Biochemist: The starting design is a 64-residue minibinder against uridylate kinase from Lactobacillus delbrueckii subsp. bulgaricus.

Target: MSQVKYNRIILKISGEALAGEKGTGIDPTVIKKLAHEIKLVHDMGVQIGVVCGGGNMWRGETGAKLGMERAQADYMGMLATIMNGLALQDGLETAGVQTRLQTSISMRQVAEPYIRRVAISHMEKNRVVIFGGGTGNPYFSTDTTAALRAAEINADVILMAKNGVDGVYTADPNLDPSAKKFAELTQLDMISKGLQVMDRTASSLSMDTHIPLIVFNVNTPGNIKRVVEGENIGTIIRGDK

Starting binder: MTEQEKGANLLFEYFFKFMEHEPKKSRKEFKQFFEDMSILFSMINDGASLEEFKKKWNEAMKRI

How does it sit?

Structural biologist: Every structure and binding outcome here is computed, not measured. Two binder helices cover a largely hydrophobic patch around the target's M76, L79 and M83. The first also reaches the target's L66 and M107, and the second its W58 and T94.

Biochemist: What happens with Q4I and E5D together?

Structural biologist: In the binder's first helix, Q4 rests on the target's L66 and E5 on its M68. The pair is predicted to improve binding, and this candidate becomes the current lead. I4 meets both target residues, while D5 only grazes the target's M68, E69 and Q72. Isoleucine plausibly suits its greasy partners, but neither edit is tested alone.

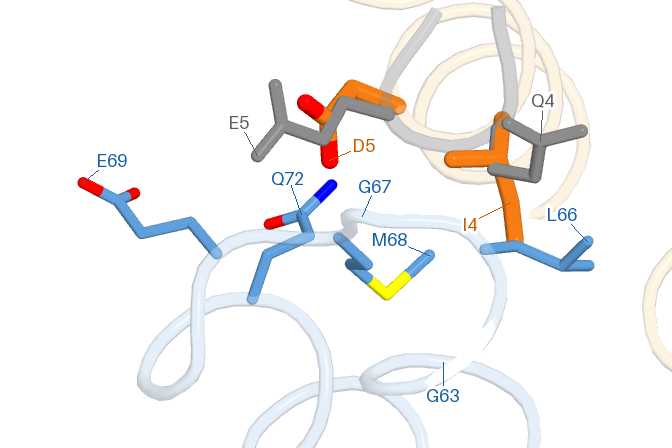
Q4I and E5D near target L66, M68 and E69, with old side chains gray, new ones orange and target residues blue. Here and below, any dashes link polar atoms that lie close in one sampled model; the text goes by what most predictions agree on, which may be fewer bonds.

Biochemist: What about R27H with N45I?

Structural biologist: In the second helix, R27 forms a salt bridge with the target's D90 and a hydrogen bond to its T94. N45 hydrogen-bonds to the target's M57 backbone and touches its W58. The candidate is far less likely to bind, by the model, and has no reliable pose. Histidine is shorter and mostly neutral, and isoleucine's side chain cannot hydrogen-bond, so either could cost a polar anchor.

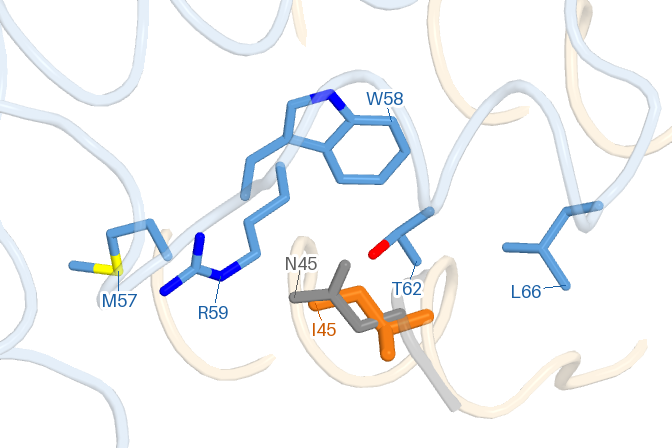
N45I near target M57, W58 and T62.

Biochemist: And F41L?

Structural biologist: F41, in the second helix, nestles among the target's M57, W58, M76, L79 and A80. Leucine is computed to be strongly unfavorable. No convincing placement emerges, probably because the smaller side chain cannot fill that hydrophobic pocket as the ring does.

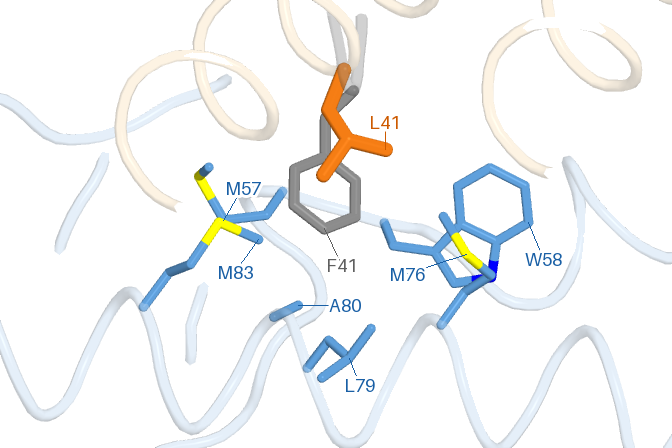
F41L among target W58, M76, L79 and A80.

Biochemist: How does F15Y with R27Q fare?

Structural biologist: F15, in the first helix, lies against the target's L79, M83, L86 and M107, while R27 holds the target's D90 and T94. These edits are predicted to impair binding severely, leaving the pose uncertain. Tyrosine may bury a hydroxyl among nonpolar groups, and glutamine cannot keep the salt bridge. Either could be responsible.

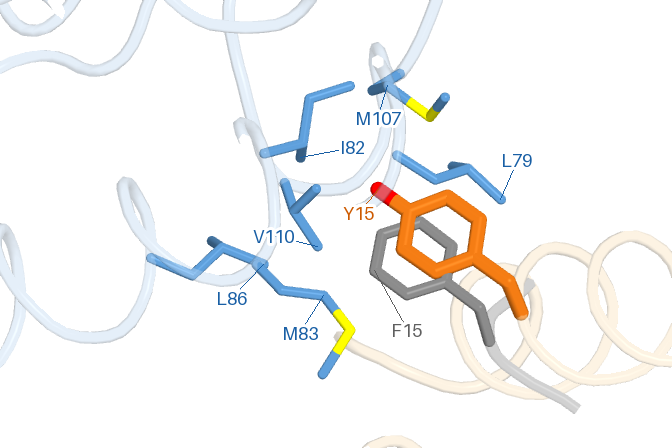
F15Y near target L79, M83, L86 and M107.

Biochemist: What does D5L do?

Structural biologist: D5 just brushes the target's M68, E69 and Q72. By the model, leucine makes the design far less likely to bind, with no dependable pose. Such light contacts do not explain so large an effect, though this edge of the interface may prefer a polar side chain.

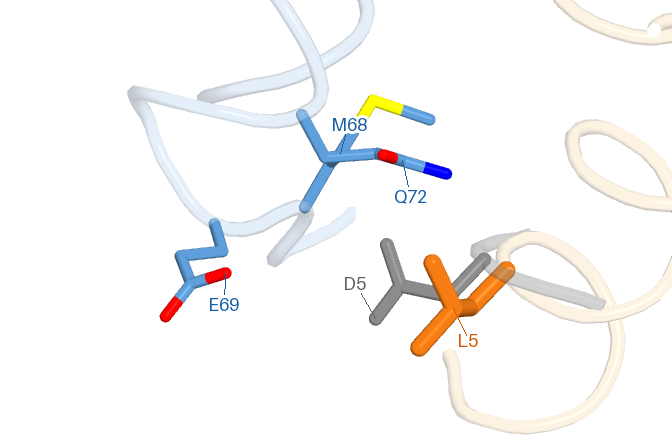
D5L overlaid on the current lead's pose, near target M68, E69 and Q72.

Biochemist: And L11V with F16N?

Structural biologist: Along the first helix, L11 contacts the target's M76 and L79, and F16 its M107. The combination is computed to be highly unfavorable, and the binder finds no clear position. Valine is shorter and suits helices less well, while asparagine gives up a nonpolar contact. This candidate cannot separate those possible costs.

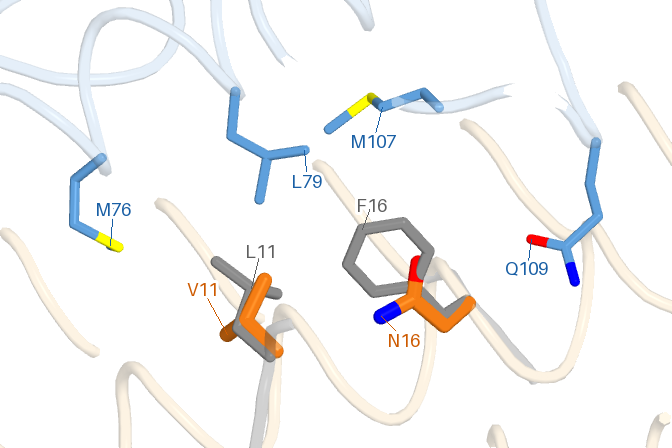
L11V and F16N overlaid on the current lead's pose, near target M76, L79 and M107.

Biochemist: What if M37I accompanies F41L?

Structural biologist: M37 touches the target's L79 and M83, one helical turn from where F41 sits beside the target's W58. Together the edits are predicted to impair binding greatly, with no trustworthy pose. F41L alone does likewise, so this says little about M37I.

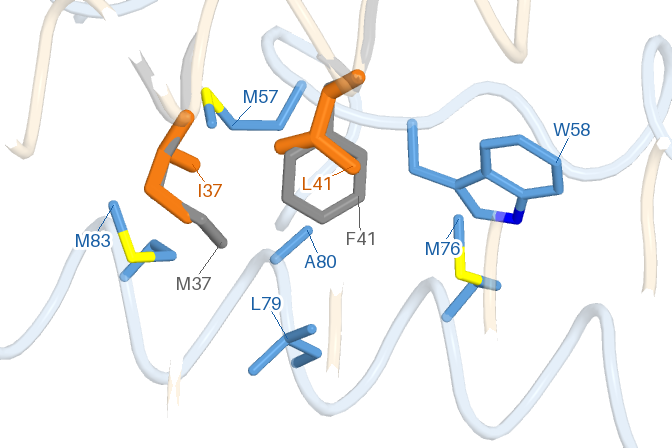
M37I and F41L overlaid on the current lead's pose, near target W58, L79 and M83.

Biochemist: How about F34L?

Structural biologist: F34, in the second helix, leans on the target's M83, L86 and A87. Leucine is computed to be strongly favorable and joins the current lead. L34 keeps only the contact with the target's A87, but the binder's F30 now reaches the target's L86, and the binder's F15 the target's V110. The smaller side chain may let its neighbors settle closer. The binder's D5 also approaches the target's like-charged E69.

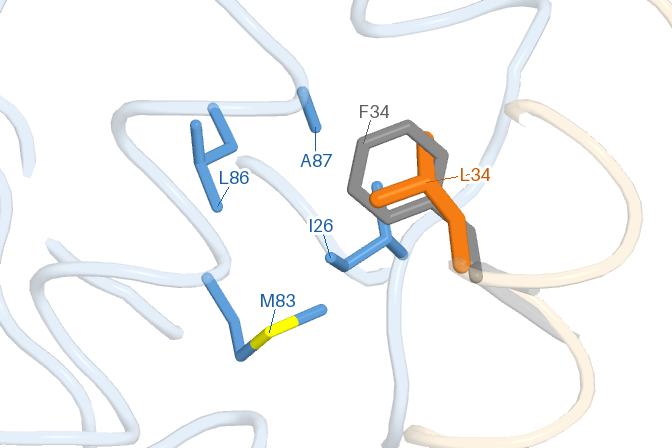
F34L near target I26, M83, L86 and A87.

Biochemist: How does F12Y with F41R compare with the current lead?

Structural biologist: F12, in the first helix, covers the target's Y75, M76 and L79, and F41 fills the pocket by the target's W58. This candidate is far less likely to bind, by the model, and lacks a reliable pose. Burying arginine's charge is a plausible cause, but tyrosine's share is unknown.

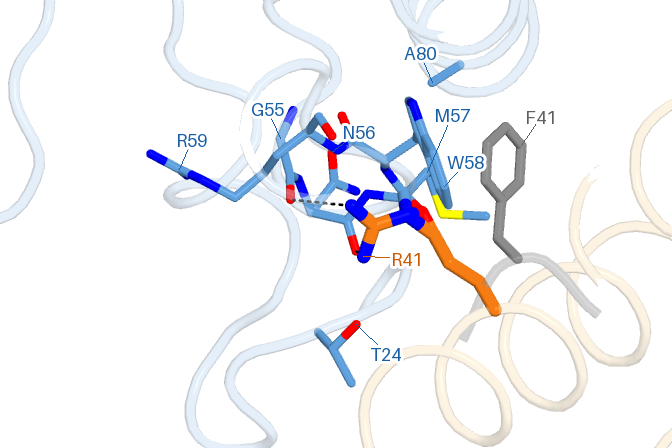
F41R near target M57, W58, R59 and A80.

Biochemist: What comes of E22R?

Structural biologist: E22, at the end of the first helix, has no consistent target partner. Arginine is predicted to improve binding and is carried forward. R22 only skims the target's L86 and Q89, which hardly explains the gain, although a positive charge might suit the region around the target's D90.

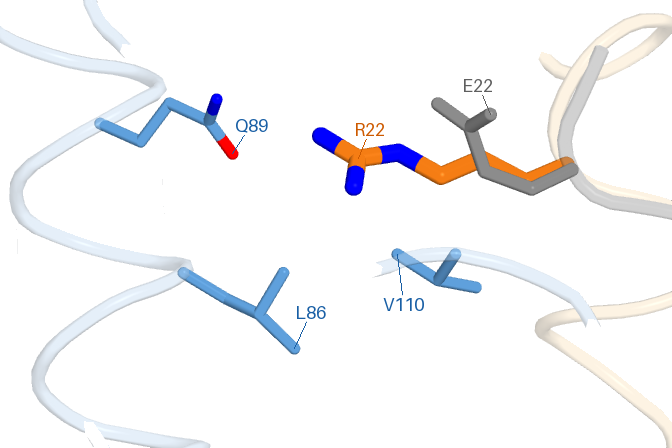
E22R near target L86, Q89 and V110.

Biochemist: What about M19I?

Structural biologist: M19, in the first helix, spans the target's L86 and V110. Isoleucine is computed to be unfavorable. It meets the target's Q109 and V110 instead, and the binder's F15 trades the target's L86 for I82. Methionine's long, flexible chain probably reaches where a branched one cannot.

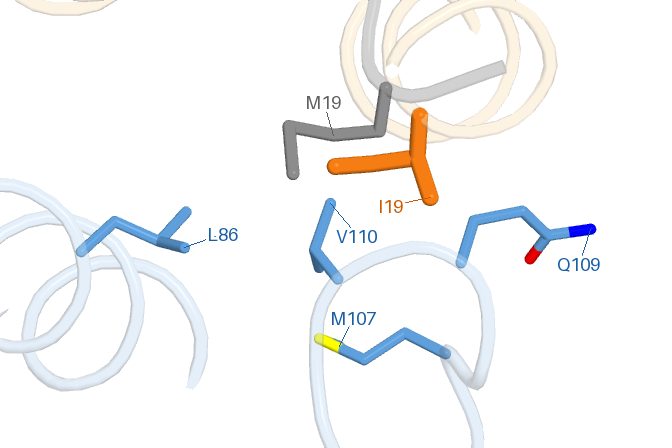
M19I near target L86, Q109 and V110.

Biochemist: And F15L with M19I?

Structural biologist: F15 lies on the target's L79, M83 and L86, and M19 on its L86 and V110. The pair is predicted to impair binding severely, with no clear pose. Since M19I alone costs less, losing the ring appears to add harm.

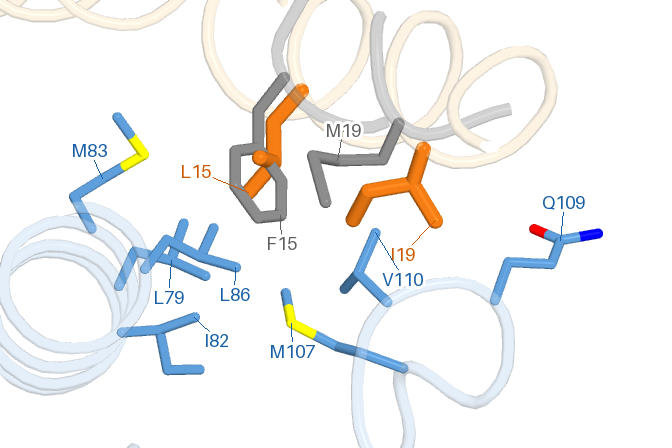
F15L and M19I near target L79, M83, L86 and V110.

Biochemist: How does M19V with R27L do?

Structural biologist: M19 touches the target's L86 and V110, and R27 bonds with its D90 and T94. The result is computed to be highly unfavorable. V19 contacts the target's Q109 and V110, while L27 merely grazes its D90. Shorter reach and lost polar bonds may both contribute.

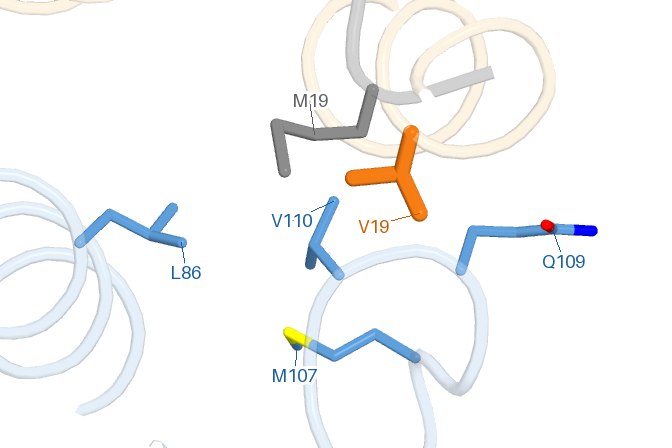
M19V near target L86, Q109 and V110.

Biochemist: What does F12L do?

Structural biologist: F12 covers the target's Y75, M76 and L79. Predicted binding is about the same, so the current lead stays. L12 retains only the target's Y75, suggesting that the ring's wider coverage is dispensable.

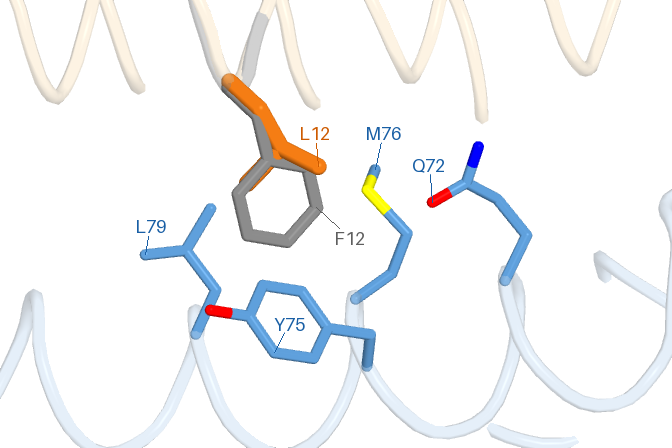
F12L near target Y75, M76 and L79.

Biochemist: And F12I?

Structural biologist: It replaces the same ring on the same patch, and leaves the design about as likely to bind, by the model. I12 also touches only the target's Y75, so branching seems tolerated here. The current lead keeps F12.

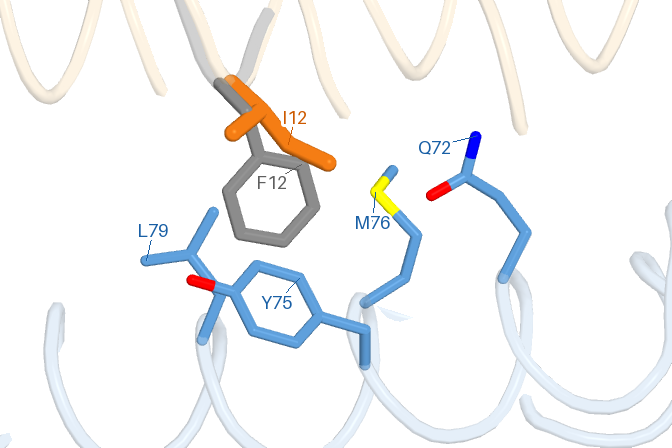
F12I near target Y75, M76 and L79.

Biochemist: What about F16D with H21Q?

Structural biologist: F16 touches the target's M107, while H21, also in the first helix, has no regular target partner. The pair is computed to be roughly neutral and is not kept. Neither new residue holds a target contact. F16 thus looks dispensable, which points toward L11V in the earlier pair, without proving it.

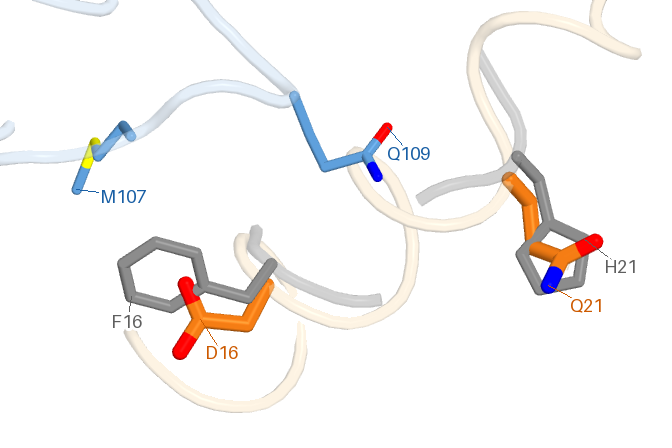
F16D and H21Q near target M107 and Q109.

Biochemist: Which design ranks highest overall?

Structural biologist: The one carrying Q4I, E5D, E22R and F34L. By the model, it is far more likely to bind than the start, with a confidently predicted interface.

Final binder: MTEIDKGANLLFEYFFKFMEHRPKKSRKEFKQFLEDMSILFSMINDGASLEEFKKKWNEAMKRI

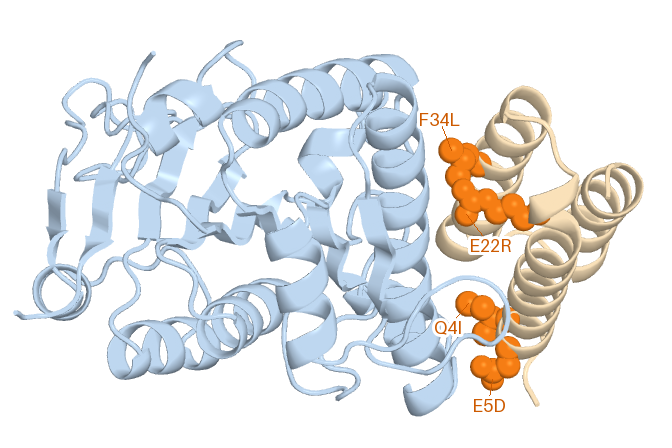
The final complex, with the target pale blue, the binder pale orange and side chains that differ from the start as orange spheres.

Biochemist: What does this target want from a binder?

Structural biologist: The predictions favor a hydrophobic center, with the binder's F41 beside the target's W58, its F15 over the target's L79 and M83, and its flexible M19 reaching the target's L86. They prefer leucine to phenylalanine at binder position 34. The binder's L11 and polar anchors R27 and N45 look worth keeping, and I4 with D5 helps, though that evidence comes from paired edits. Arginine is favored at 22, position 12 accepts smaller hydrophobic residues, and 16 appears tolerant. The predictions argue against leucine at 5, shrinking the rings at 15 or 41, and short, branched side chains at 19.